Researcher: The target is the nucleoside triphosphatase NudI from Bacillota. The site spans several strands, the neighbouring loops and part of a helix, and the binder is a 63-residue minibinder.

Target sequence: MSKAQFYYKNKNAPKPNKPNSIGIAAIIKFNDKVLLEKRVDSDRWSLIGGGLEVIESLEEGIVREIKEETGLNINDDHLKFWKIYSDPSRIASFPDGNILRLITAVYIVKLNKAHKLLCSEESEELRYFNLNELKYLNIAETHKHIIEDYINEGN

Starting binder sequence: MTDLEKKKELAIYLGLFVIQYTGDAELVQKVFKKNFPNLKDYRLVPTKGEGEYDYTVELVRVN

Structure prediction before any mutation:
């Protein structure tokens, strides 16, 4: 009731009541593991990311979100655009009553060294996972299918 | 979808996002050019409908 809810190809999903949002998300890799955060607002594991601000570029937005959520400082040389996820069944419902169709640009970030991570107040935990662990996690539905695609494409 | 087709789709959604929240067609072009330098033969053309957020956006080739 007081948590964000996520839907993908779910006939029981609520109907959007706001204009579409642009989301940005990063598959951040180190030593063949993927970094996820456990979100306080949903009690789910999610990719690092968030909503794009109107005046920023996609790359500015993902750099900002990574810094805010993890403390990592990256630049454009570490980012590679991977895919857009725009299926109209990708929906988020928030406690404030906003219901949004989510259009998400996904970036891949490959880290070549260890970094100290800093959780934001929006995050309960940051953790690296092996790819084979990801199928057992309670992942937000709008990110779960993105991660599955990443694994199935030989990753 | 090819990488080019994905970028074109994203450009259209990005333009729609900007025009719905700002009403500013010049900002749409600025944001488009910033994000998609590899699509410099194109521009985004927003068209307003009757409702507050009722816009369409086309990706149009520049001759």
């Amino acid at each position: 009731m007081s948590k964000a809810q996520f839907y993908y190809k779910n006939k029981n999903a609520p109907k959007p009541n706001k204009p579409n949002s642009i989301g940005i998300a990063a598959i951040i890799k180190f030593n063949d593991k993927v970094l996820l955060e456990k979100r306080v607002d949903s009690d789910r594991w999610s990719l690092i990311g968030g909503g794009l601000e109107v005046i920023e570029s996609l790359e500015e937005g993902i750099v900002r979100e990574i810094k805010e959520e993890t403390g990592l400082n990256i630049n454009d040389d570490h980012l590679k655009f991977w895919k857009i996820y725009s299926d109209p069944s990708r929906i988020a419902s928030f406690p404030d009553g906003n219901i949004l169709r989510l259009i998400t640009a996904v970036y891949i970030v490959k880290l070549n060294k260890a970094h100290k991570l800093l959780c934001s107040e929006e995050s309960e935990e940051l953790r690296y996972f092996n790819l084979n662990e990801l199928k057992y996690l309670n992942i937000a539905e709008t990110h779960k299918h993105i991660i599955e695609d990443y694994i199935n494409e030989g990753n | 979808m090819t990488d080019l087709e994905k970028k074109k789709e994203l450009a259209i959604y990005l333009g729609l996002f900007v025009i719905q929240y700002t009403g500013d067609a010049e900002l749409v072009q600025k944001v488009f050019k910033k994000n998609f330098p590899n699509l410099k033969d194109y521009r985004l053309v927003p068209t307003k409908g009757e409702g507050e957020y009722d816009y369409t956006v086309e990706l149009v080739r520049v001759n």

How do they meet?

Modeller: All structures and outcomes here come from a structural model, so they are plausible predictions that no measurement has checked. The binder's first helix lays Leu10, Tyr13 and Phe17 across a largely hydrophobic surface. From its second helix, Lys34 forms a salt bridge with target Glu60, and Asn35 hydrogen-bonds to the backbone of target Leu58. Each mutant is compared with the parent, meaning the best design so far.

Researcher: What does K6N do in the first helix?

Modeller: It is predicted to strengthen binding and becomes the parent. Lys6 only grazes the target, whereas Asn6 rests against target Phe81, Lys83 and Ile84 and hydrogen-bonds to the Ile84 backbone. A short amide seems well matched to this exposed stretch of strand.

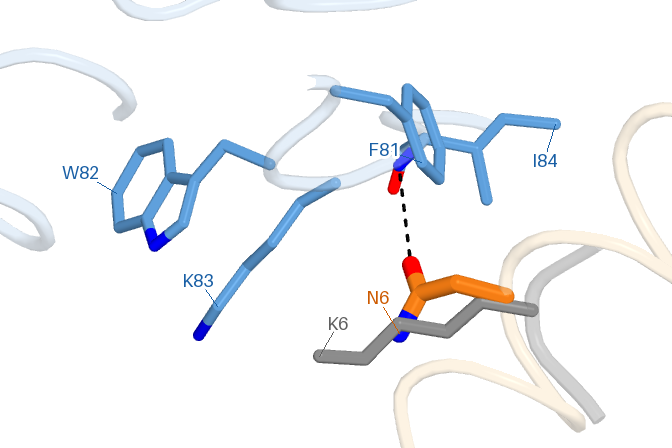
K6N beside target Phe81, Lys83 and Ile84, with the old side chain in gray, the new one in orange and target residues in blue. The close-ups each come from a single predicted structure, whose polar contacts are dashed; the text goes by what most predictions agree on, which may be fewer bonds.

Researcher: And V18Y, further along that helix?

Modeller: It underperforms badly in silico. Val18 just brushes target Val54, while Tyr18 contacts target Leu52 and Val54 and bonds to the backbone of Val54 and Glu56. However, binder Gln20 and Tyr21 both leave target Pro19, so accommodating the ring may displace the helix end.

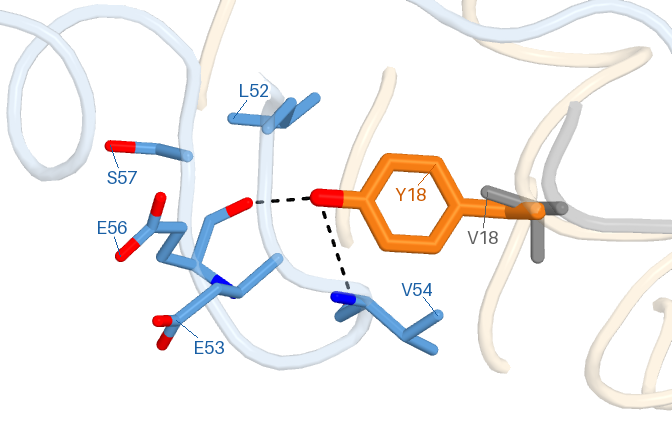
V18Y with target Leu52, Val54 and Glu56.

Researcher: What about E9Y+V18L+L27A, across both helices?

Modeller: The calculation strongly disfavors it and finds no reliable bound arrangement. In the parent, Glu9 lies against target Ile84 and hydrogen-bonds to Ser86, while binder Val18 and Leu27 skim target Val54. No single substitution can be blamed.

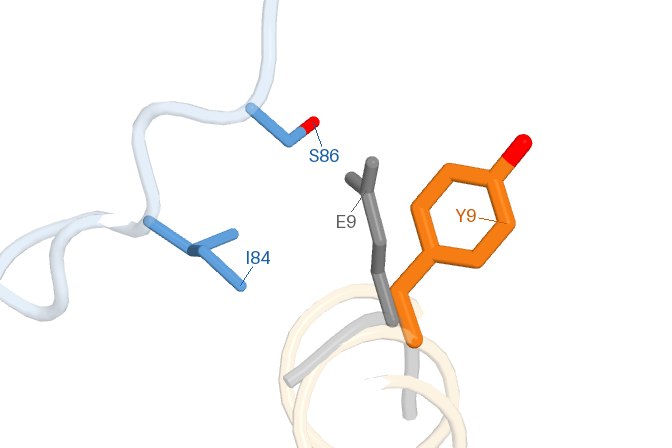
E9Y with target Ile84 and Ser86.

Researcher: How does D3E+Y21R fare, at opposite ends of the first helix?

Modeller: The pair is computed to be favorable, and both are carried forward. Position 3 stays in marginal contact with target Phe81. Where Tyr21 leans on target Pro19, Arg21 lies against target Val54 and bonds to the Asn20 backbone. Binder Phe17 also gains target Glu53, while binder Gln20 loses Pro19. Arginine's long reach to the backbone may explain the gain, though it is not tested alone.

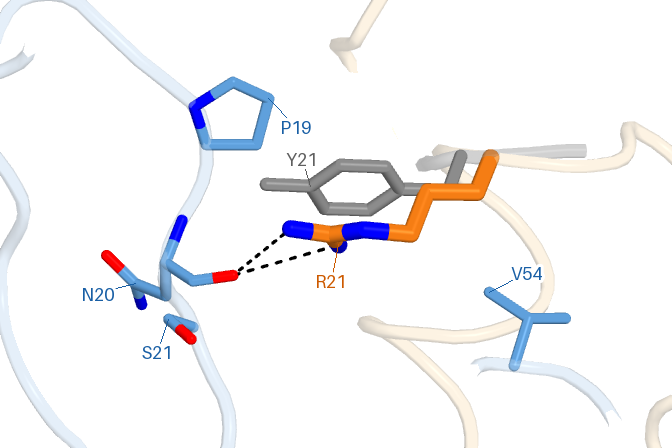
Y21R with target Pro19, Asn20 and Val54.

Researcher: What happens with N6K+E9A+Y13L, all on the first helix?

Modeller: This mutant is predicted to weaken binding greatly, and its placement is uncertain. It removes the side chains that hydrogen-bond to target Ile84, Ser86 and Arg101, including the Tyr13 ring that covers target Ile103. Their combined loss is a likely cause.

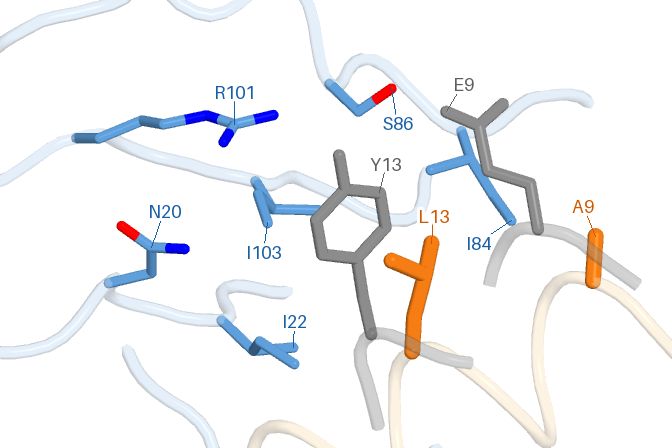
Y13L and E9A with target Ile84, Ser86, Arg101 and Ile103.

Researcher: And N6F+L10F+N35S?

Modeller: It underperforms the parent in silico. Phe6 loses asparagine's backbone bond and hardly reaches target Ile84. Phe10 gives up target Phe81 but adds Ile22, Ile103 and Thr104, while binder Ser35 preserves the contacts of Asn35. The wider packing apparently fails to make up for what is lost around Phe81 and Ile84.

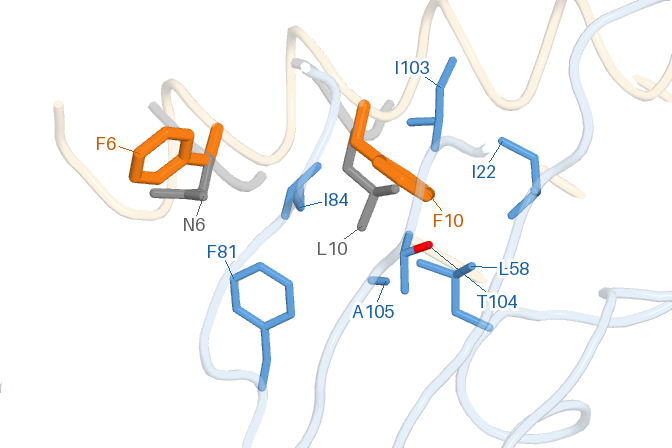
L10F and N6F with target Ile22, Leu58, Phe81, Ile84 and Ile103.

Researcher: What does L10E+R21V do?

Modeller: It is computed to be highly unfavorable, with no dependable docking. Leu10 normally sits among target Leu58, Phe81, Ile84 and Ala105, where burying a carboxylate is probably costly. Binder Val21 also lacks the donor groups with which arginine bonds to target Asn20.

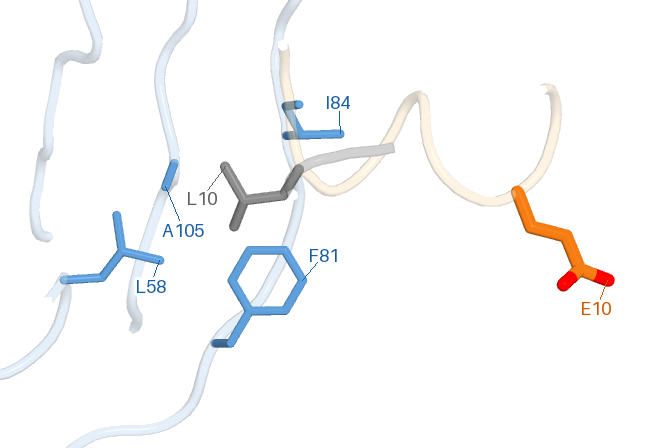
L10E laid onto the parent's pose, with target Leu58, Phe81, Ile84 and Ala105.

Researcher: How about L10W+L14M+N35K?

Modeller: Predicted binding weakens sharply, and the complex cannot be placed with confidence. Tryptophan may overfill the Leu10 pocket. However, the mutant also changes binder Leu14, a helical turn away and lightly touching the target, and replaces the Asn35 amide that bonds to target Leu58, so the cause stays open.

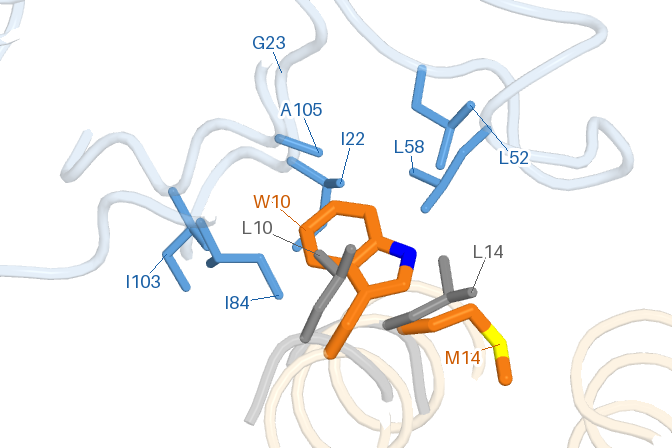
L10W and L14M with target Ile22, Leu52, Leu58 and Ile84.

Researcher: And E9G+L10A+V31E?

Modeller: It is heavily disfavored by the calculation, which settles on no clear binding mode. Alanine would leave the Leu10 pocket underfilled, and glycine removes the Glu9 side chain and tends to loosen helices. On the second helix, Glu31 would put a charge near target Val54. Any of these could contribute.

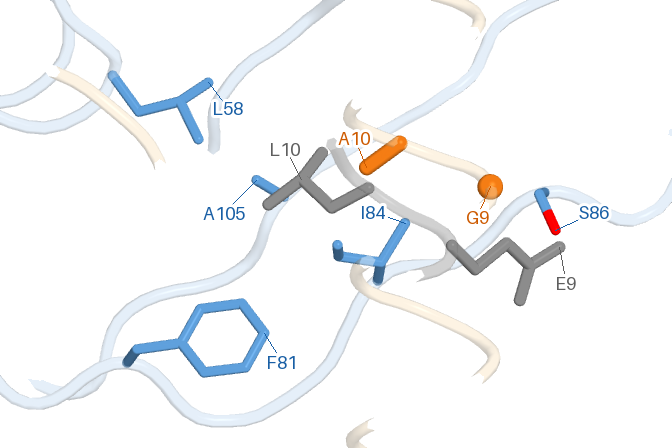
L10A and E9G with target Leu58, Phe81, Ile84 and Ser86.

Researcher: What comes of E3K+E9N+Q20R, along the first helix?

Modeller: It underperforms by a wide margin in silico. Neither Lys3 nor Asn9 holds a lasting contact, and Arg20 stays peripheral, like Gln20. Besides losing Glu9's hold on target Ile84 and Ser86, the binder loses Asn6's backbone bond and its contact with target Phe81. This suggests that the start of the helix sits less snugly.

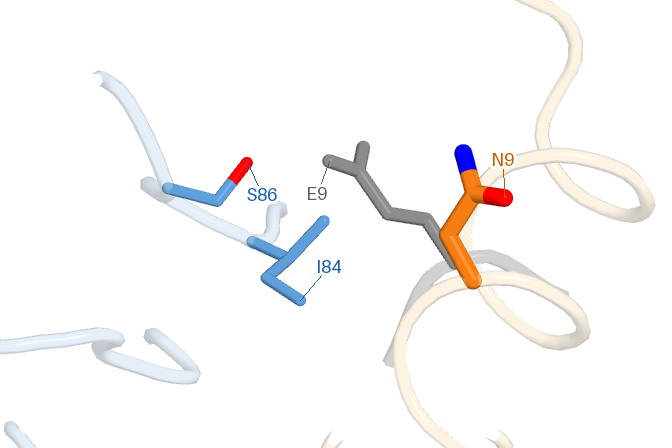
E9N with target Ile84 and Ser86.

Researcher: What about L4E+L39F+P46V, in the first helix, a loop and the first strand respectively?

Modeller: This mutant outperforms the parent in silico and replaces it. None of these positions keeps in contact with the target before or after, so the contacts do not explain the gain. An effect on the binder's own fold is possible.

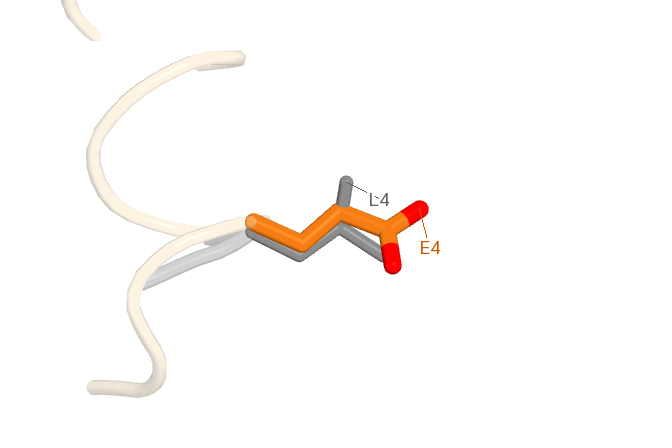
L4E, with no target residue near enough to be drawn.

Researcher: How does L14R do, in the middle of the first helix?

Modeller: It is predicted to weaken binding severely. Leu14 rests on target Leu58 in this parent. Arg14 instead meets target Ile22 and Leu52 and bonds to the backbone of Glu53, Val54 and Glu56, while binder Phe17 loses Leu52. The new bonds probably cannot repay placing a charge in a hydrophobic patch and disturbing its packing.

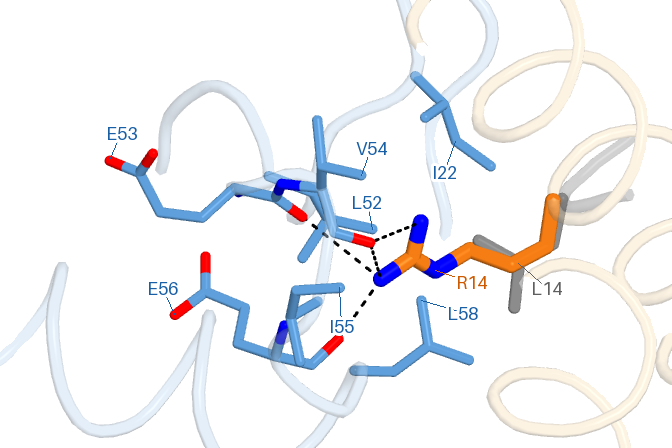
L14R with target Ile22, Leu52, Glu53, Val54, Glu56 and Leu58.

Researcher: And E9L+Q20N+N35S?

Modeller: The combination is computed to be about neutral, so the parent stays. Leu9 loses the bond to target Ser86 but still covers Ile84. Binder Asn20 keeps target Pro19, and binder Ser35 keeps the bond to target Leu58. The Ser86 bond thus looks dispensable, although new packing elsewhere on target Ile84 and Val54 may compensate.

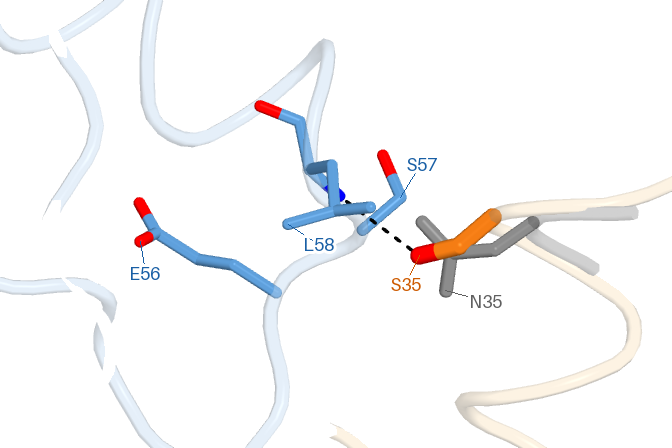
N35S with target Glu56, Ser57 and Leu58.

Researcher: What does E9R do alone?

Modeller: The calculation strongly disfavors it. Arg9 retains the bond to target Ser86 but comes off Ile84, and binder Asn6 loses both target Lys83 and its backbone bond. Together with the leucine and asparagine mutants, this suggests that staying seated on Ile84 matters more than bonding to Ser86.

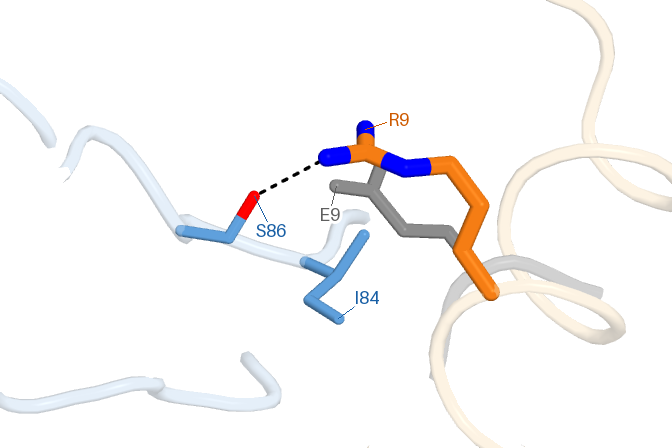
E9R with target Ile84 and Ser86.

Researcher: What about K33R+N38Q, in the second helix and the following loop?

Modeller: Predicted binding is essentially unchanged, and the pair is not kept. Both substitutions are conservative, and neither the old nor the new side chains engage the target consistently.

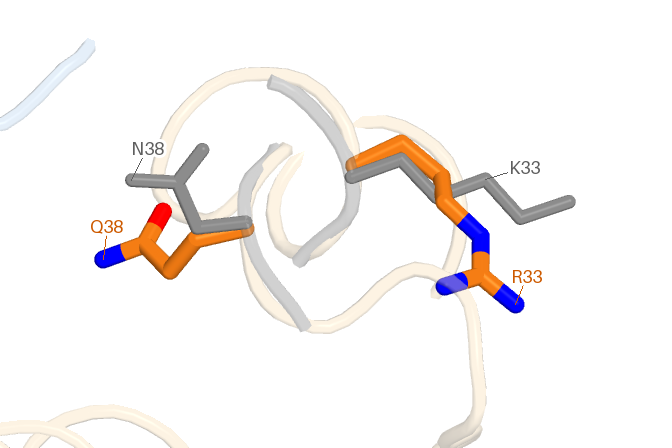
K33R and N38Q, with no target residue close enough to appear.

Researcher: And L14F+N35Q?

Modeller: That pair is computed to be unfavorable. Phe14 adds target Leu52 to its Leu58 contact. Gln35 keeps the backbone bond and gains one to target Glu59, but leaves Ser57. Binder Lys34 also loses target Ser57 and its salt bridge to Glu60, so the larger side chains may nudge the second helix out of position.

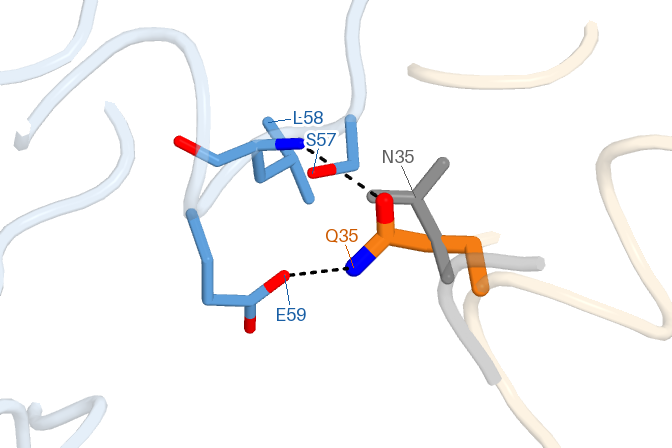
N35Q with target Ser57, Leu58 and Glu59.

Researcher: How does N6W fare?

Modeller: It underperforms in silico. Trp6 still contacts target Phe81, Lys83 and Ile84, but the backbone bond disappears and binder Leu10 loses Phe81. As with lysine and phenylalanine here, extra bulk seems a poor replacement for that bond.

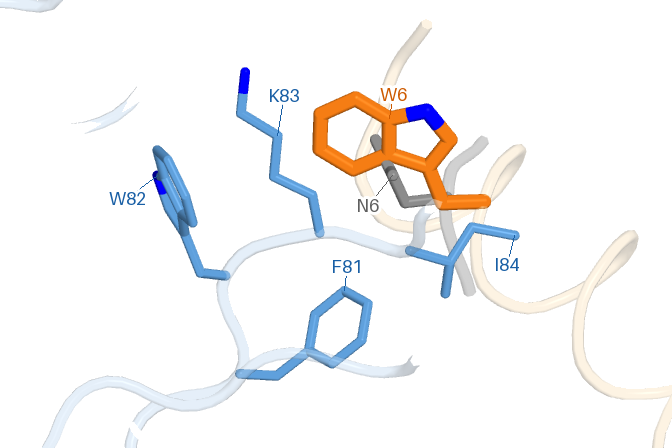
N6W with target Phe81, Lys83 and Ile84.

Researcher: What about F36I, in the loop after the second helix?

Modeller: It is predicted to weaken binding markedly. Phe36 only brushes target Leu58, Ile36 makes no persistent contact, and binder Leu10 loses target Ala105. Such small changes hardly explain the size of the effect, though the ring may brace the binder behind its interface.

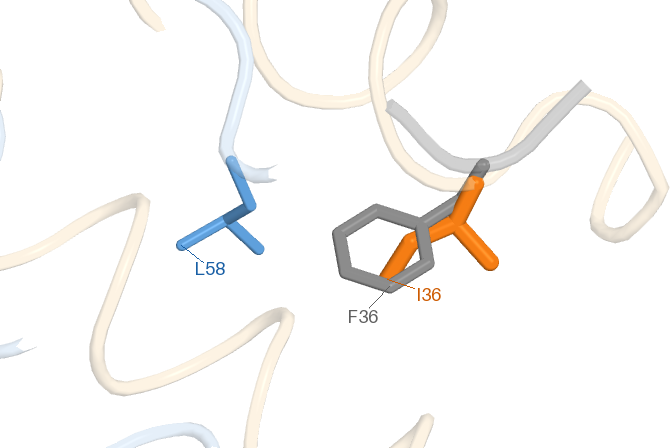
F36I with target Leu58.

Researcher: And K7F+Y13W+N35L?

Modeller: It is computed to be very unfavorable, leaving no trustworthy picture of the complex. In the parent, Lys7 on the first helix lies against target Phe81. Tryptophan lacks the hydroxyl of Tyr13, which bonds to target Arg101, and a leucine side chain cannot reproduce Asn35's bond to target Leu58. Those losses are plausible causes but cannot be separated.

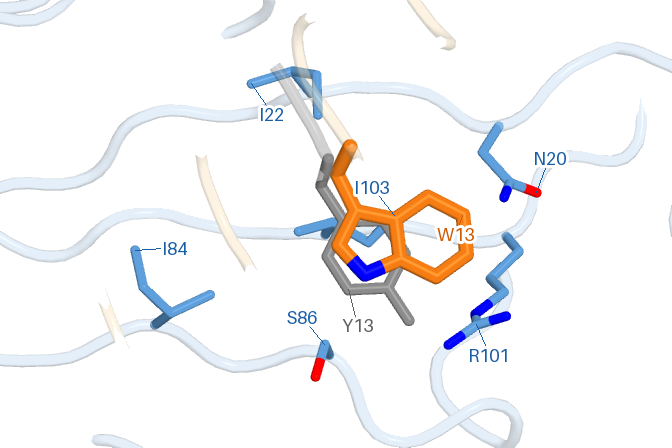
Y13W with target Ser86, Arg101 and Ile103.

Researcher: Which design comes out best overall?

Modeller: The one carrying D3E+L4E+K6N+Y21R+L39F+P46V. It far outperforms the starting design in silico, and its interface is predicted with confidence.

Final sequence: MTEEENKKELAIYLGLFVIQRTGDAELVQKVFKKNFPNFKDYRLVVTKGEGEYDYTVELVRVN

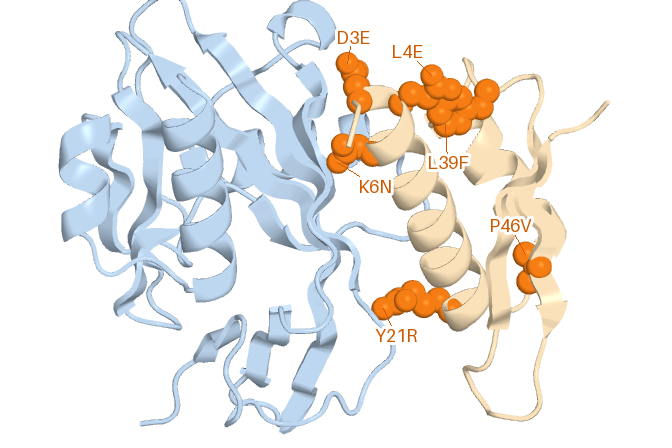
The whole final complex, with the target in pale blue, the binder in pale orange and side chains that differ from the start as orange spheres.

Researcher: So what does this target want from a binder?

Modeller: The predictions favor a hydrophobic centre on the binder's first helix: Leu10 among target Leu58, Phe81, Ile84 and Ala105, binder Leu14 against Leu58, and binder Phe17 over target Ile22, Leu52 and Val54. Around it, they favor polar groups of suitable reach, with binder Asn6, Tyr13 and Arg21 bonding to target Ile84, Arg101 and Asn20 respectively. Of these, only Asn6 is supported by single substitutions.

Binder position 9 appears to need a side chain that lies on Ile84, as glutamate and leucine do. On the second helix, the preferred arrangement pairs Lys34 with target Glu60 and puts a short polar residue at 35, asparagine or perhaps serine, on the Leu58 backbone. Binder Phe36 is best retained despite its slight contact.

The predictions disfavor arginine at 9 or 14, tyrosine at 18 and bulky residues at 6. Every replacement of Leu10 also underperforms, though always alongside other substitutions. Added hydrogen bonds or packing tend not to help in these models when they displace contacts the binder already has.